Student: The target is a LytR family transcriptional regulator from Bacteroidota.

Target sequence: MYRAIIVDDEKGGREHLATILKEFFDIEIKAHAANAKEAITAIEEHQPDLLFLDIEMPGENGFDLLEKLENINFDVIFTTAYDHYAIKAIKYSALDYLLKPIDADELEAAINRFKSKIRNQELTNNKLKTLLNNLSSGSNGQEQKIVIHDGEGLNFIKIKDIIRFHSEGSYTDVHVVGQDKHFVTSKQIGEYEEMLLNEQFYRIHRSYYINLRHVKKYVRGDGGYVIMSDGSKLEVSRRKKAEFIQLLSQ

Starting minibinder sequence: MSEDELLNKIVARIVLRLYFDMRSYLEEVANLKGGEAGEKIEEIIEKMEDALIEILKDENPEEKVIQMAKLISSTLSKLIKVLEEDEKEQ

The predicted pose of the binder on its target:
């Protein structure tokens, strides 16, 4: 169940959207708010996953509301009668921008985008929680093996012995302790990320999925880089830096 | 509502629907691919967003439709090139 709040200064607009939303059994409307002040109170009380936010409201508009919030832990779908706010909504990285009158098919598409995004965020958050727990619990999970298919056959590799995955064009290089020559597989790096969800690995870059147990040093910079146990130097993407530093500081 | 106002709303709906659908598709492909291909697709998304902002500034709805069609075509062409380059590296 996803928790939603409807923010619109017009009662008719709130009721119309609520009526369409009744057809979506996995969306629960926790509150209605007629202005920014009511919306802030409802957000604090109900902790929503999704906000349907009308832009034009007396006093503080929908953008003013967002600027007042210290932490935004929900996605925003803007609703409005006006097309000229679209540029600003896009710059706010809104999940969607729906013109009134709200069309049911357009709302469904927006909700499907929300569900896809929140599912991906849940997978990422679960990986982080699992990694933090595994770091504190030791190495018991990394005695297991995975299968690496290369051109010659099947390789059974202990997870603890995998240093890193490196995306190389259409295939993935697998670097292993004690092996000067890496394995080459046709599986994408994202597939290994799914396979090793609970195994103390972290995606520091679109090209690099690393075993945290093999990190020797993190060197600060714009995004910084790590030095791995095999001596390799791997760039950390700027968007991953804050989360990665948090993992290393535990 | 006047015919001009109705046309403007229809065009705005079409442009916004195409943009959000295309962005979602590109983001999914970028995440799946990862690596250099994923980075190139993210650049495509950024350029598409910049171009869309310029399209939305045009007050002529017929021109918006034309420019949006050109943007979709060029965006898909860039995506195809990235995917073909990634496939050839096998």
């Amino acid at each position: 169940m996803y928790r939603a709040i409807i923010v619109d200064d017009e009662k008719g607009g709130r009721e119309h959207l609520a009526t369409i939303l009744k057809e979506f059994f996995d969306i629960e409307i926790k509150a209605h708010a007629a202005n920014a002040k009511e919306a802030i109170t409802a957000i604090e009380e109900h902790q929503p996953d999704l906000l349907f936010l009308d832009i034009e409201m007396p006093g503080e508009n929908g953008f003013d509301l967002l600027e007042k919030l210290e932490n935004i832990n929900f996605d925003v779908i803007f609703t409005t009668a006006y097309d000229h706010y679209a540029i600003k909504a896009i710059k706010y990285s809104a999940l969607d921008y729906l013109l009134k009158p709200i069309d049911a098919d357009e709302l469904e598409a927006a909700i499907n985008r929300f569900k896809s995004k929140i599912r991906n965020q849940e997978l990422t958050n679960n990986k982080l929680k699992t990694l933090l727990n595994n770091l504190s619990s030791g190495s018991n999970g990394q005695e297991q093996k995975i299968v690496i298919h290369d051109g010659e056959g099947l390789n059974f590799i202990k997870i603890k012995d995998i240093i890193r995955f490196h995306s190389e064009g259409s295939y993935t290089d697998v670097h292993v302790v004690g092996q000067d020559k890496h394995f080459v597989t046709s599986k994408q790096i994202g597939e290994y990320e799914e396979m090793l969800l609970n195994e103390q690995f972290y995606r520091i870059h679109r090209s690099y999925y690393i075993n945290l147990r093999h990190v020797k040093k993190y060197v600060r910079g714009d995004g910084g880089y790590v030095i791995m146990s095999d001596g390799s130097k791997l760039e950390v993407s700027r968007r991953k830096k804050a989360e990665f530093i948090q993992l290393l500081s535990q | 509502m006047s015919e001009d106002e109705l046309l403007n709303k229809i065009v705005a709906r079409i442009v916004l629907r195409l943009y959000f659908d295309m962005r979602s598709y590109l983001e999914e492909v970028a995440n799946l691919k990862g690596g250099e291909a994923g980075e190139k697709i993210e650049e495509i998304i950024e350029k598409m967003e910049d171009a869309l902002i310029e399209i939305l500034k045009d007050e002529n709805p017929e021109e918006k439709v034309i420019q949006m069609a050109k943007l979709i075509s060029s965006t898909l062409s860039k995506l195809i090139k990235v995917l073909e380059e990634d496939e050839k590296e096998q």

Tutor: All structures and binding outcomes here are computed predictions, not measurements.

Student: What does the first step, A12F+R13K in the binder's first helix, do?

Tutor: Predicted binding is improved, making this the running best. A12 touches only the target's D83, whereas F12 also reaches A86, Y97 and L99, plausibly filling a largely hydrophobic patch. K13 keeps the salt bridge to target E106 but lacks arginine's hydrogen bonds to the L99 and P101 backbone. The pose shifts too, and neither edit can be credited alone.

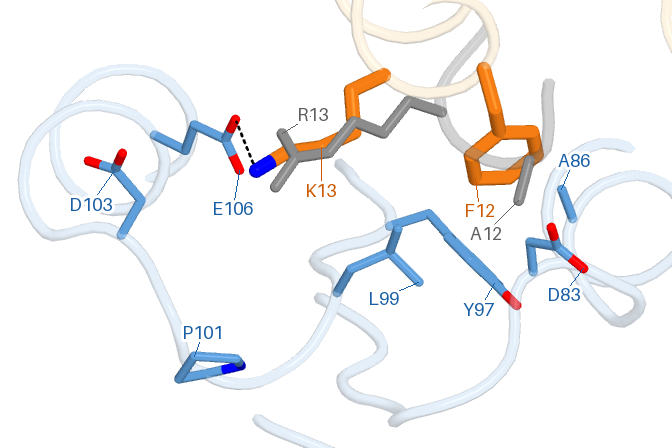
A12F+R13K near target D83, A86, Y97, L99 and E106, with old side chains gray, new ones orange and target residues blue. Throughout, dashed lines are the polar contacts of just the one model drawn; the text goes by what most predictions agree on, which may be fewer bonds.

Student: What about I10E, in the same helix?

Tutor: It reduces predicted binding and is dropped. Neither isoleucine nor glutamate has a lasting contact with the target here. The binder's K13 loses its salt bridge to target E106, which may matter, though the contacts don't show why it breaks.

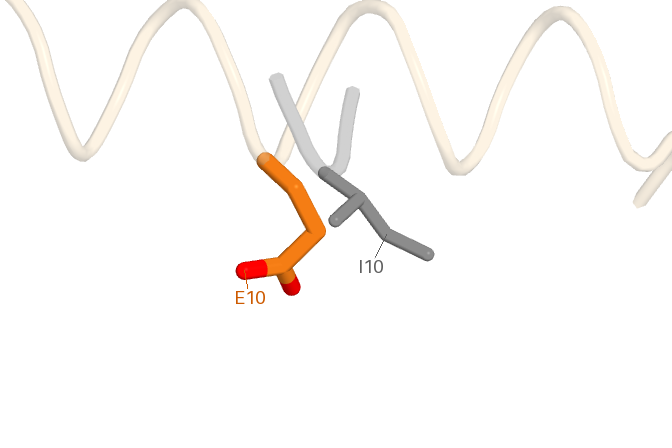
I10E, with no target residue near enough to draw.

Student: And K9R+E28T, toward opposite ends of that helix?

Tutor: Predicted binding is improved, and both edits carry forward. R9 still rests against target L99 and adds a hydrogen bond to the K100 backbone, a task suited to arginine's long, donor-rich side chain. T28 gives up glutamate's hydrogen bond to target S116 and only grazes S116 and N120. R9's new bond is a plausible cause, but the edits aren't separated.

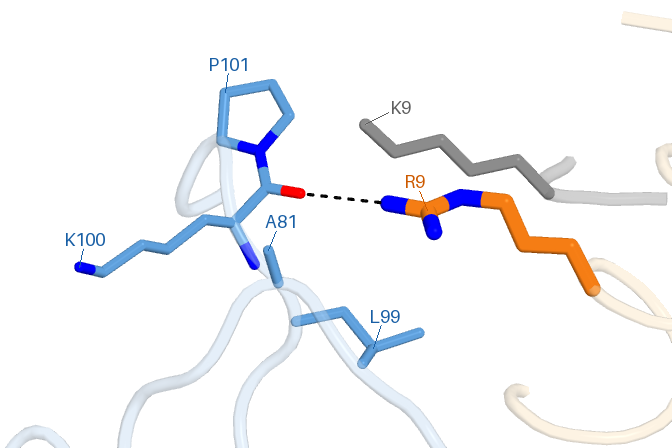
K9R beside target A81, L99, K100 and P101.

Student: How does F12Q fare?

Tutor: Predicted binding is reduced, so F12 stays. Glutamine hydrogen-bonds to the target's D83 backbone but loses the ring's packing against A86, Y97 and L99. The binder's R9 also lets go of target L99 and K100. This lone edit suggests that a polar bond is a poor exchange for aromatic coverage of the patch.

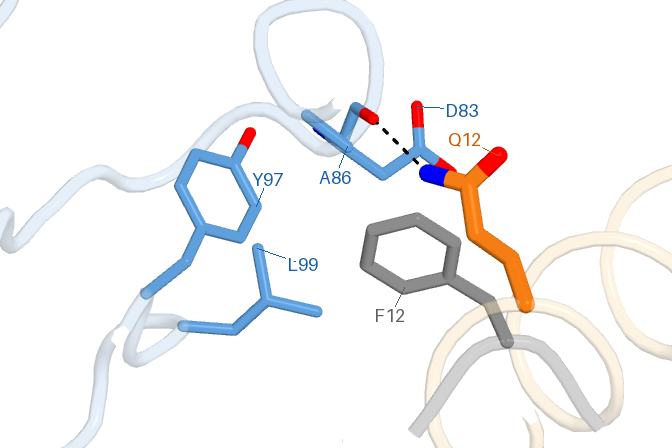
F12Q among target D83, A86, Y97 and L99.

Student: What happens with F12V+N31D, both in the first helix?

Tutor: Predicted binding is sharply reduced, and the pair is discarded. Of the ring's target partners, V12 retains only L99. D31 leaves target N120 and just brushes R239, and the pose shifts. Valine may be too small for the patch despite being hydrophobic, although N31D could share the blame.

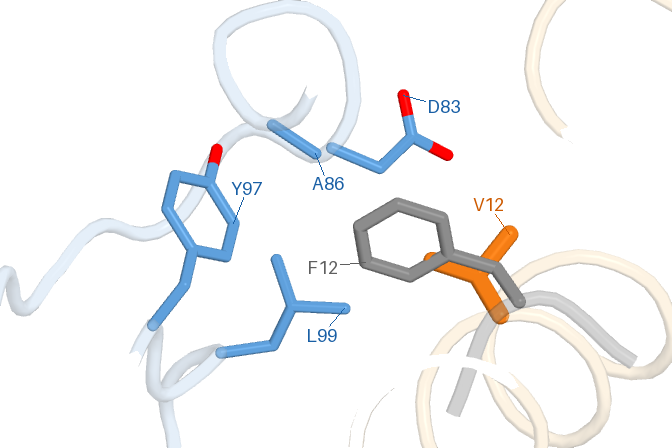
F12V with target D83, A86, Y97 and L99.

Student: And K13L+E49Q, one edit in each of the first two helices?

Tutor: The running best stands, because predicted binding is reduced. L13 still touches target L99, and Q49 still touches target I90, but neutral side chains cannot keep the respective salt bridges to E106 and R238. Binder E27 and E36 also lose their bridges to target R239 and R203. Any of these losses could contribute.

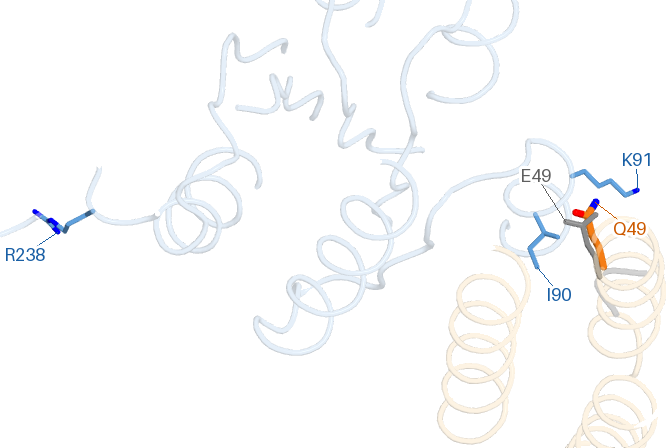
E49Q near target I90, K91 and R238.

Student: What does E39A do in the second helix?

Tutor: Predicted binding is essentially unchanged, and the edit isn't kept. Alanine gives up a salt bridge to target K240 and contact with R203, but also removes a negative charge near target E193. These effects may cancel, or this region may contribute little.

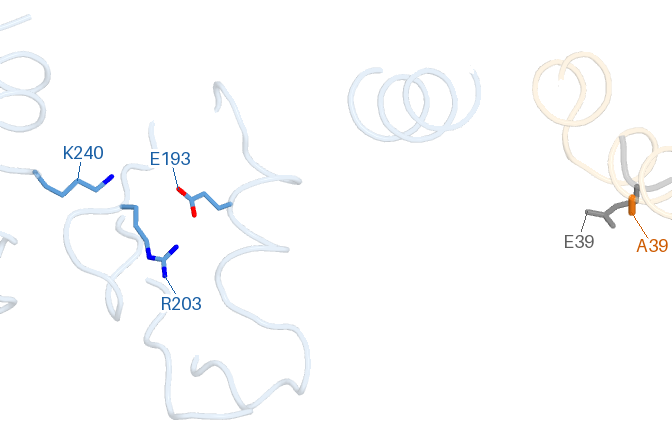
E39A with target E193, R203 and K240.

Student: What about reversing a charge with E49K?

Tutor: That improves predicted binding and gives a new running best. Lysine's long stem keeps the contact with target I90, while the salt bridge to R238 disappears, so that bridge looks dispensable. Elsewhere, binder T28 and N31 gain hydrogen bonds to target N120, and N31's backbone bonds to K127. The benefit may therefore be indirect, through better seating of the first helix.

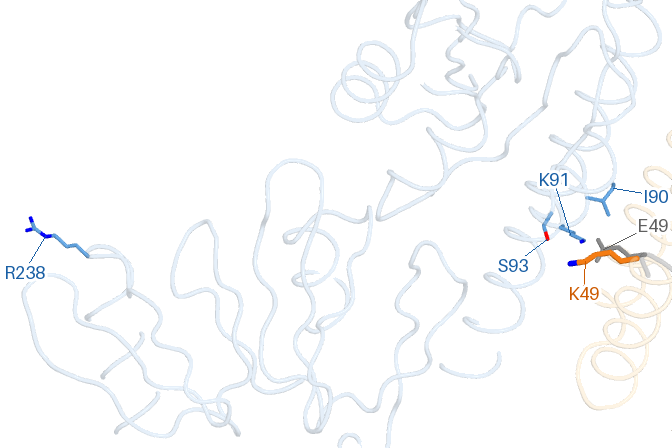
E49K beside target I90, K91, S93 and R238.

Student: What comes of Y19A+F20G, in the middle of the first helix?

Tutor: Predicted binding is greatly reduced, so both aromatics stay. In the running best, Y19 lies against target I90, and F20 nestles among I90, L95, D96, Y97 and R113. The variant cannot be placed reliably, leaving its contacts unknown. Removing both rings probably strips out central packing, and glycine may also weaken the helix.

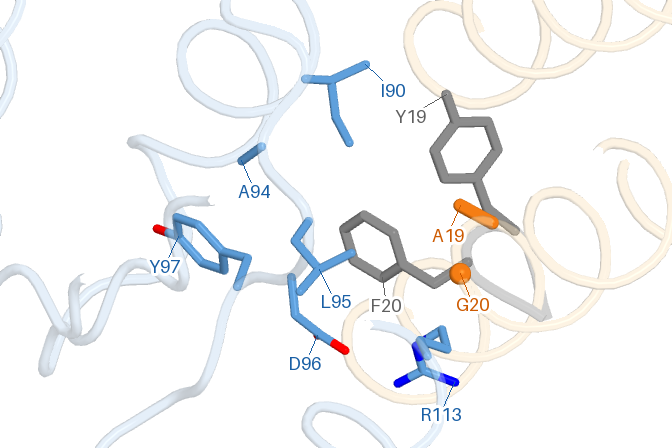
Y19A+F20G laid onto the earlier design's pose, with target I90, L95, D96, Y97 and R113.

Student: And F20L together with K57R in the second helix?

Tutor: The reduction in predicted binding is large, and neither edit is kept. L20 holds on to target R113 but loses I90, L95, D96 and Y97, suggesting that leucine cannot replace the broad ring. R57 trades lysine's contact with target I87 for a position near the like-charged K91, which may add to the cost.

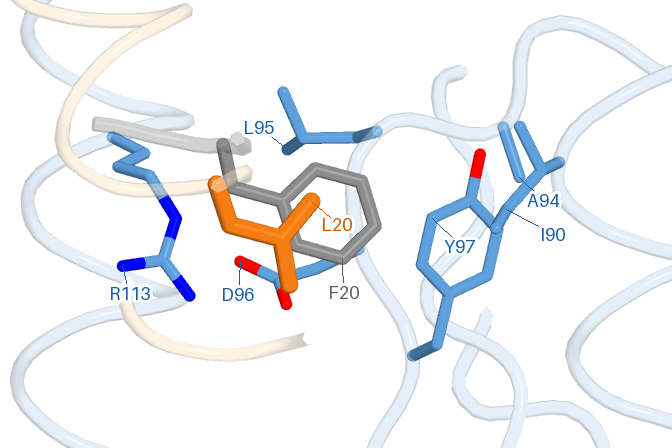
F20L among target I90, L95, D96, Y97 and R113.

Student: How does K13I+K33Y in the first helix compare?

Tutor: Predicted binding is reduced, so the pair is dropped. I13 touches target L99 but cannot form the salt bridge to E106, although binder R17 picks one up. Y33 loses lysine's faint contact with target K127. Together with the K13L step, this hints that position 13 prefers a positive charge, though neither step isolates it.

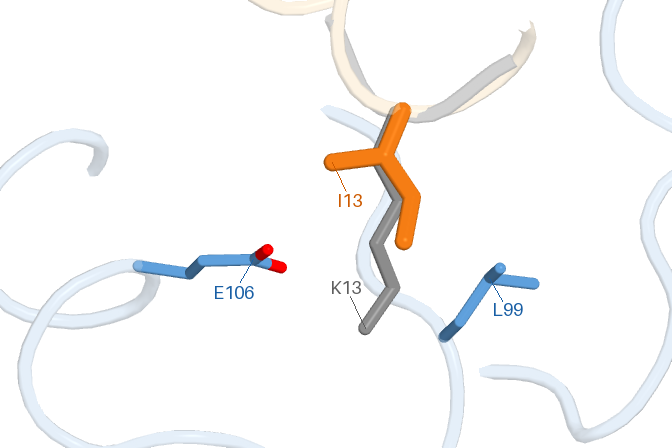
K13I next to target L99 and E106.

Student: What about L16F+R23V+I53V, spread over the first two helices?

Tutor: This strongly reduces predicted binding and is set aside. F16 adds target A86 and I90 to leucine's contact with Y97. However, V23 loses arginine's hydrogen bonds to the target backbone at A94 and L95, and the shorter V53 keeps target I87 but loses I90 and K91. These losses may outweigh the added packing, or the new ring may itself fit poorly.

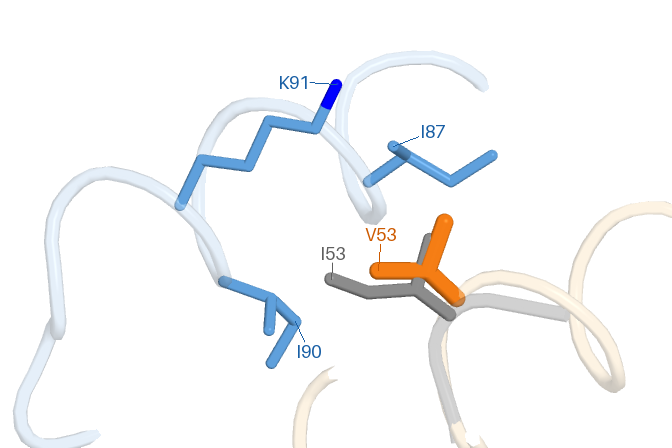
I53V facing target I87, I90 and K91.

Student: What follows from F20N+L32E in the first helix?

Tutor: Predicted binding is much reduced, and the running best holds. N20 hydrogen-bonds to target D96 and touches R113, but loses I90, L95 and Y97. Binder Y19 and R23 also lose their respective holds on target I90 and A94. E32 merely skims target K127, without L32's backbone hydrogen bond. The earlier variants lacking F20 also fare badly, which points toward the missing ring.

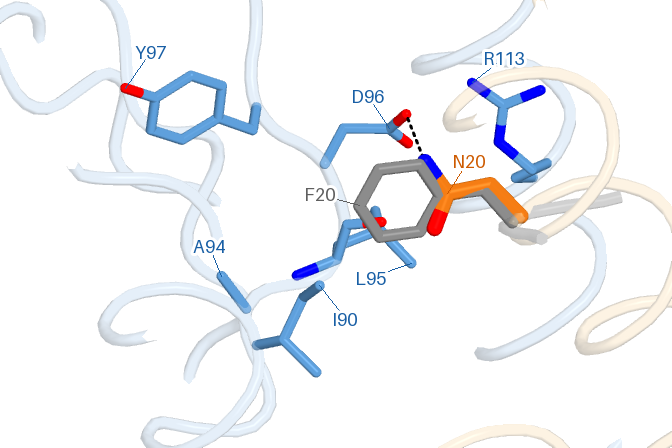
F20N with target I90, L95, D96, Y97 and R113.

Student: And the combination F12H+R23F+I53E?

Tutor: Predicted binding is heavily reduced, and nothing carries forward. No trustworthy bound arrangement emerges, so only the old contacts can guide us. Histidine is more polar than the F12 ring beside target Y97 and L99, phenylalanine cannot make R23's hydrogen bonds, and glutamate brings charge to where I53 meets target I87 and I90. Each could hurt.

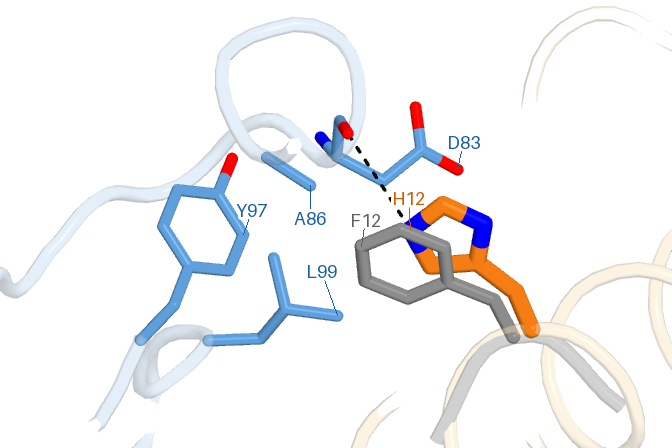
F12H near target D83, A86, Y97 and L99.

Student: What does N31H+K33Q do at the end of the first helix?

Tutor: It leaves predicted binding about unchanged and isn't adopted. H31 keeps contact with target N120 and a hydrogen bond to T124, but loses asparagine's bonds to N120 and K127. Q33 loses a light touch on target K127, while binder T28 gains a bond to target S116. This end of the helix appears tolerant of substitution.

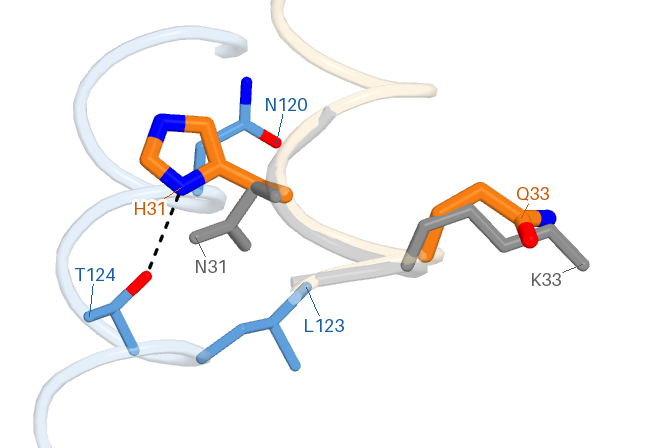
N31H+K33Q beside target N120, L123 and T124.

Student: And R9M+Y19E, also in the first helix?

Tutor: Predicted binding is severely reduced, so R9 and Y19 remain. The variant's placement is too uncertain to read new contacts. Methionine cannot donate arginine's hydrogen bond to the target's K100 backbone, and glutamate puts a charge where tyrosine's ring covers target I90. Either or both could explain the drop.

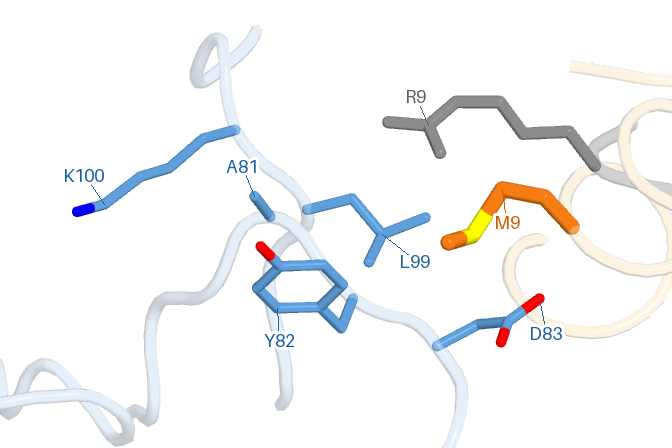
R9M laid onto the earlier design's pose, with target A81, Y82, D83, L99 and K100.

Student: How about E3P+N31A+L32E, at the two ends of that helix?

Tutor: Predicted binding is improved, and all three edits join the running best. Position 3 has no stable target contact before or after. A31 loses the hydrogen bonds to target N120 and T124, but still touches N120 and bonds to K127 through its backbone. E32 keeps its own backbone bond to K127 and adds packing against target L123. Binder R17 gains a salt bridge to target E106, and T28 a hydrogen bond to S116. No single edit can be credited, but E32's presence here further implicates F20N in the F20N+L32E result.

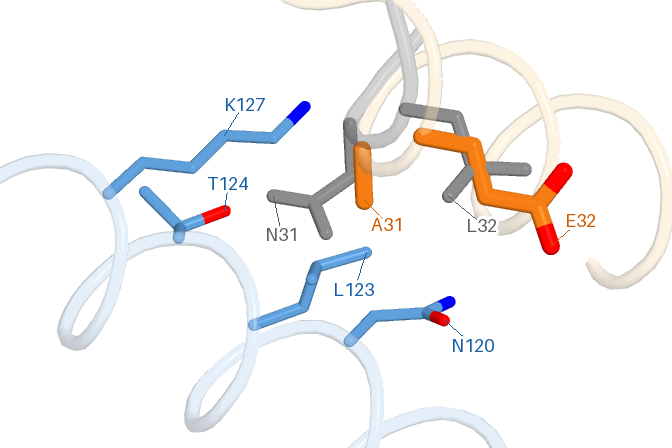
N31A+L32E beside target N120, L123, T124 and K127.

Student: What does E27T+T28H+I53D do, across the first two helices?

Tutor: It greatly reduces predicted binding and is discarded. Position 27 only grazes target N120 either way. H28 keeps a hydrogen bond to N120 but loses the one to target S116. Where isoleucine fits against target I87, I90 and K91, D53 hardly reaches I87 and K91, and binder R17 also loses its bridge to target E106. A short, charged side chain probably suits that hydrophobic surface poorly, though I53D isn't isolated.

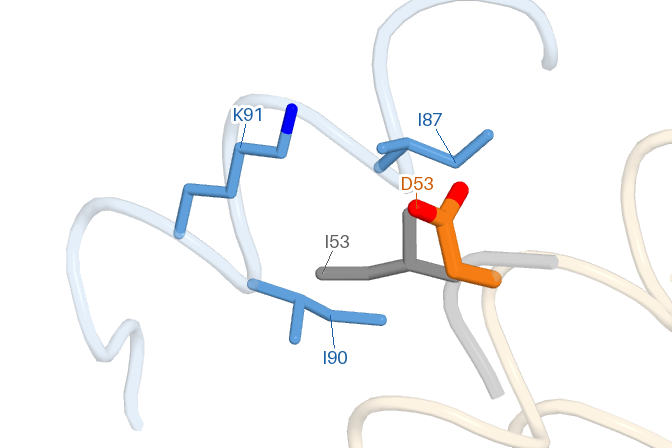
I53D facing target I87, I90 and K91.

Student: Which design is best overall?

Tutor: The one carrying E3P+K9R+A12F+R13K+E28T+N31A+L32E+E49K. Its predicted binding is greatly improved over the start, and its interface is modelled with confidence.

Final sequence: MSPDELLNRIVFKIVLRLYFDMRSYLETVAAEKGGEAGEKIEEIIEKMKDALIEILKDENPEEKVIQMAKLISSTLSKLIKVLEEDEKEQ

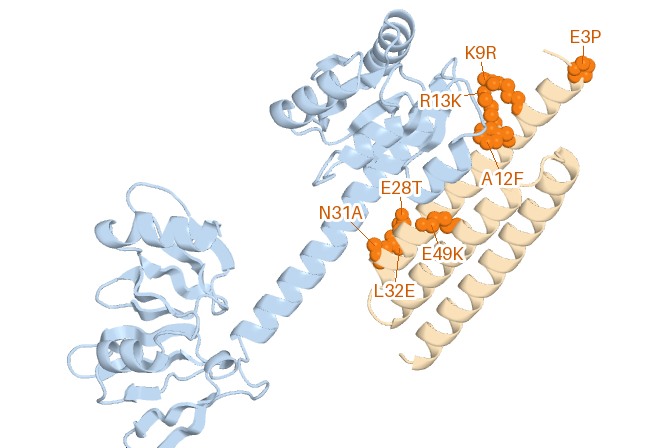
The whole final complex, with the target pale blue, the binder pale orange and side chains that differ from the start as orange spheres.

Student: So what does this target want from a binder?

Tutor: The predictions favor a hydrophobic center with aromatic rings: binder F12 against target A86, Y97 and L99, and binder F20 against target I90, L95 and Y97, with Y19 beside it. From the second helix, they favor isoleucine at 53, covering target I87 and I90.

Around that center, they favor long, positive side chains: R9 and R23 bonding to the target backbone, K13 pairing with target E106, and lysine over glutamate at 49. Binder positions 31, 33 and 39 appear more forgiving.

They argue against smaller or polar residues at 12, 19, 20 and 53, even when these gain a hydrogen bond. Among those four positions only 12 is edited alone, so the rest of that advice is inferred from combined edits.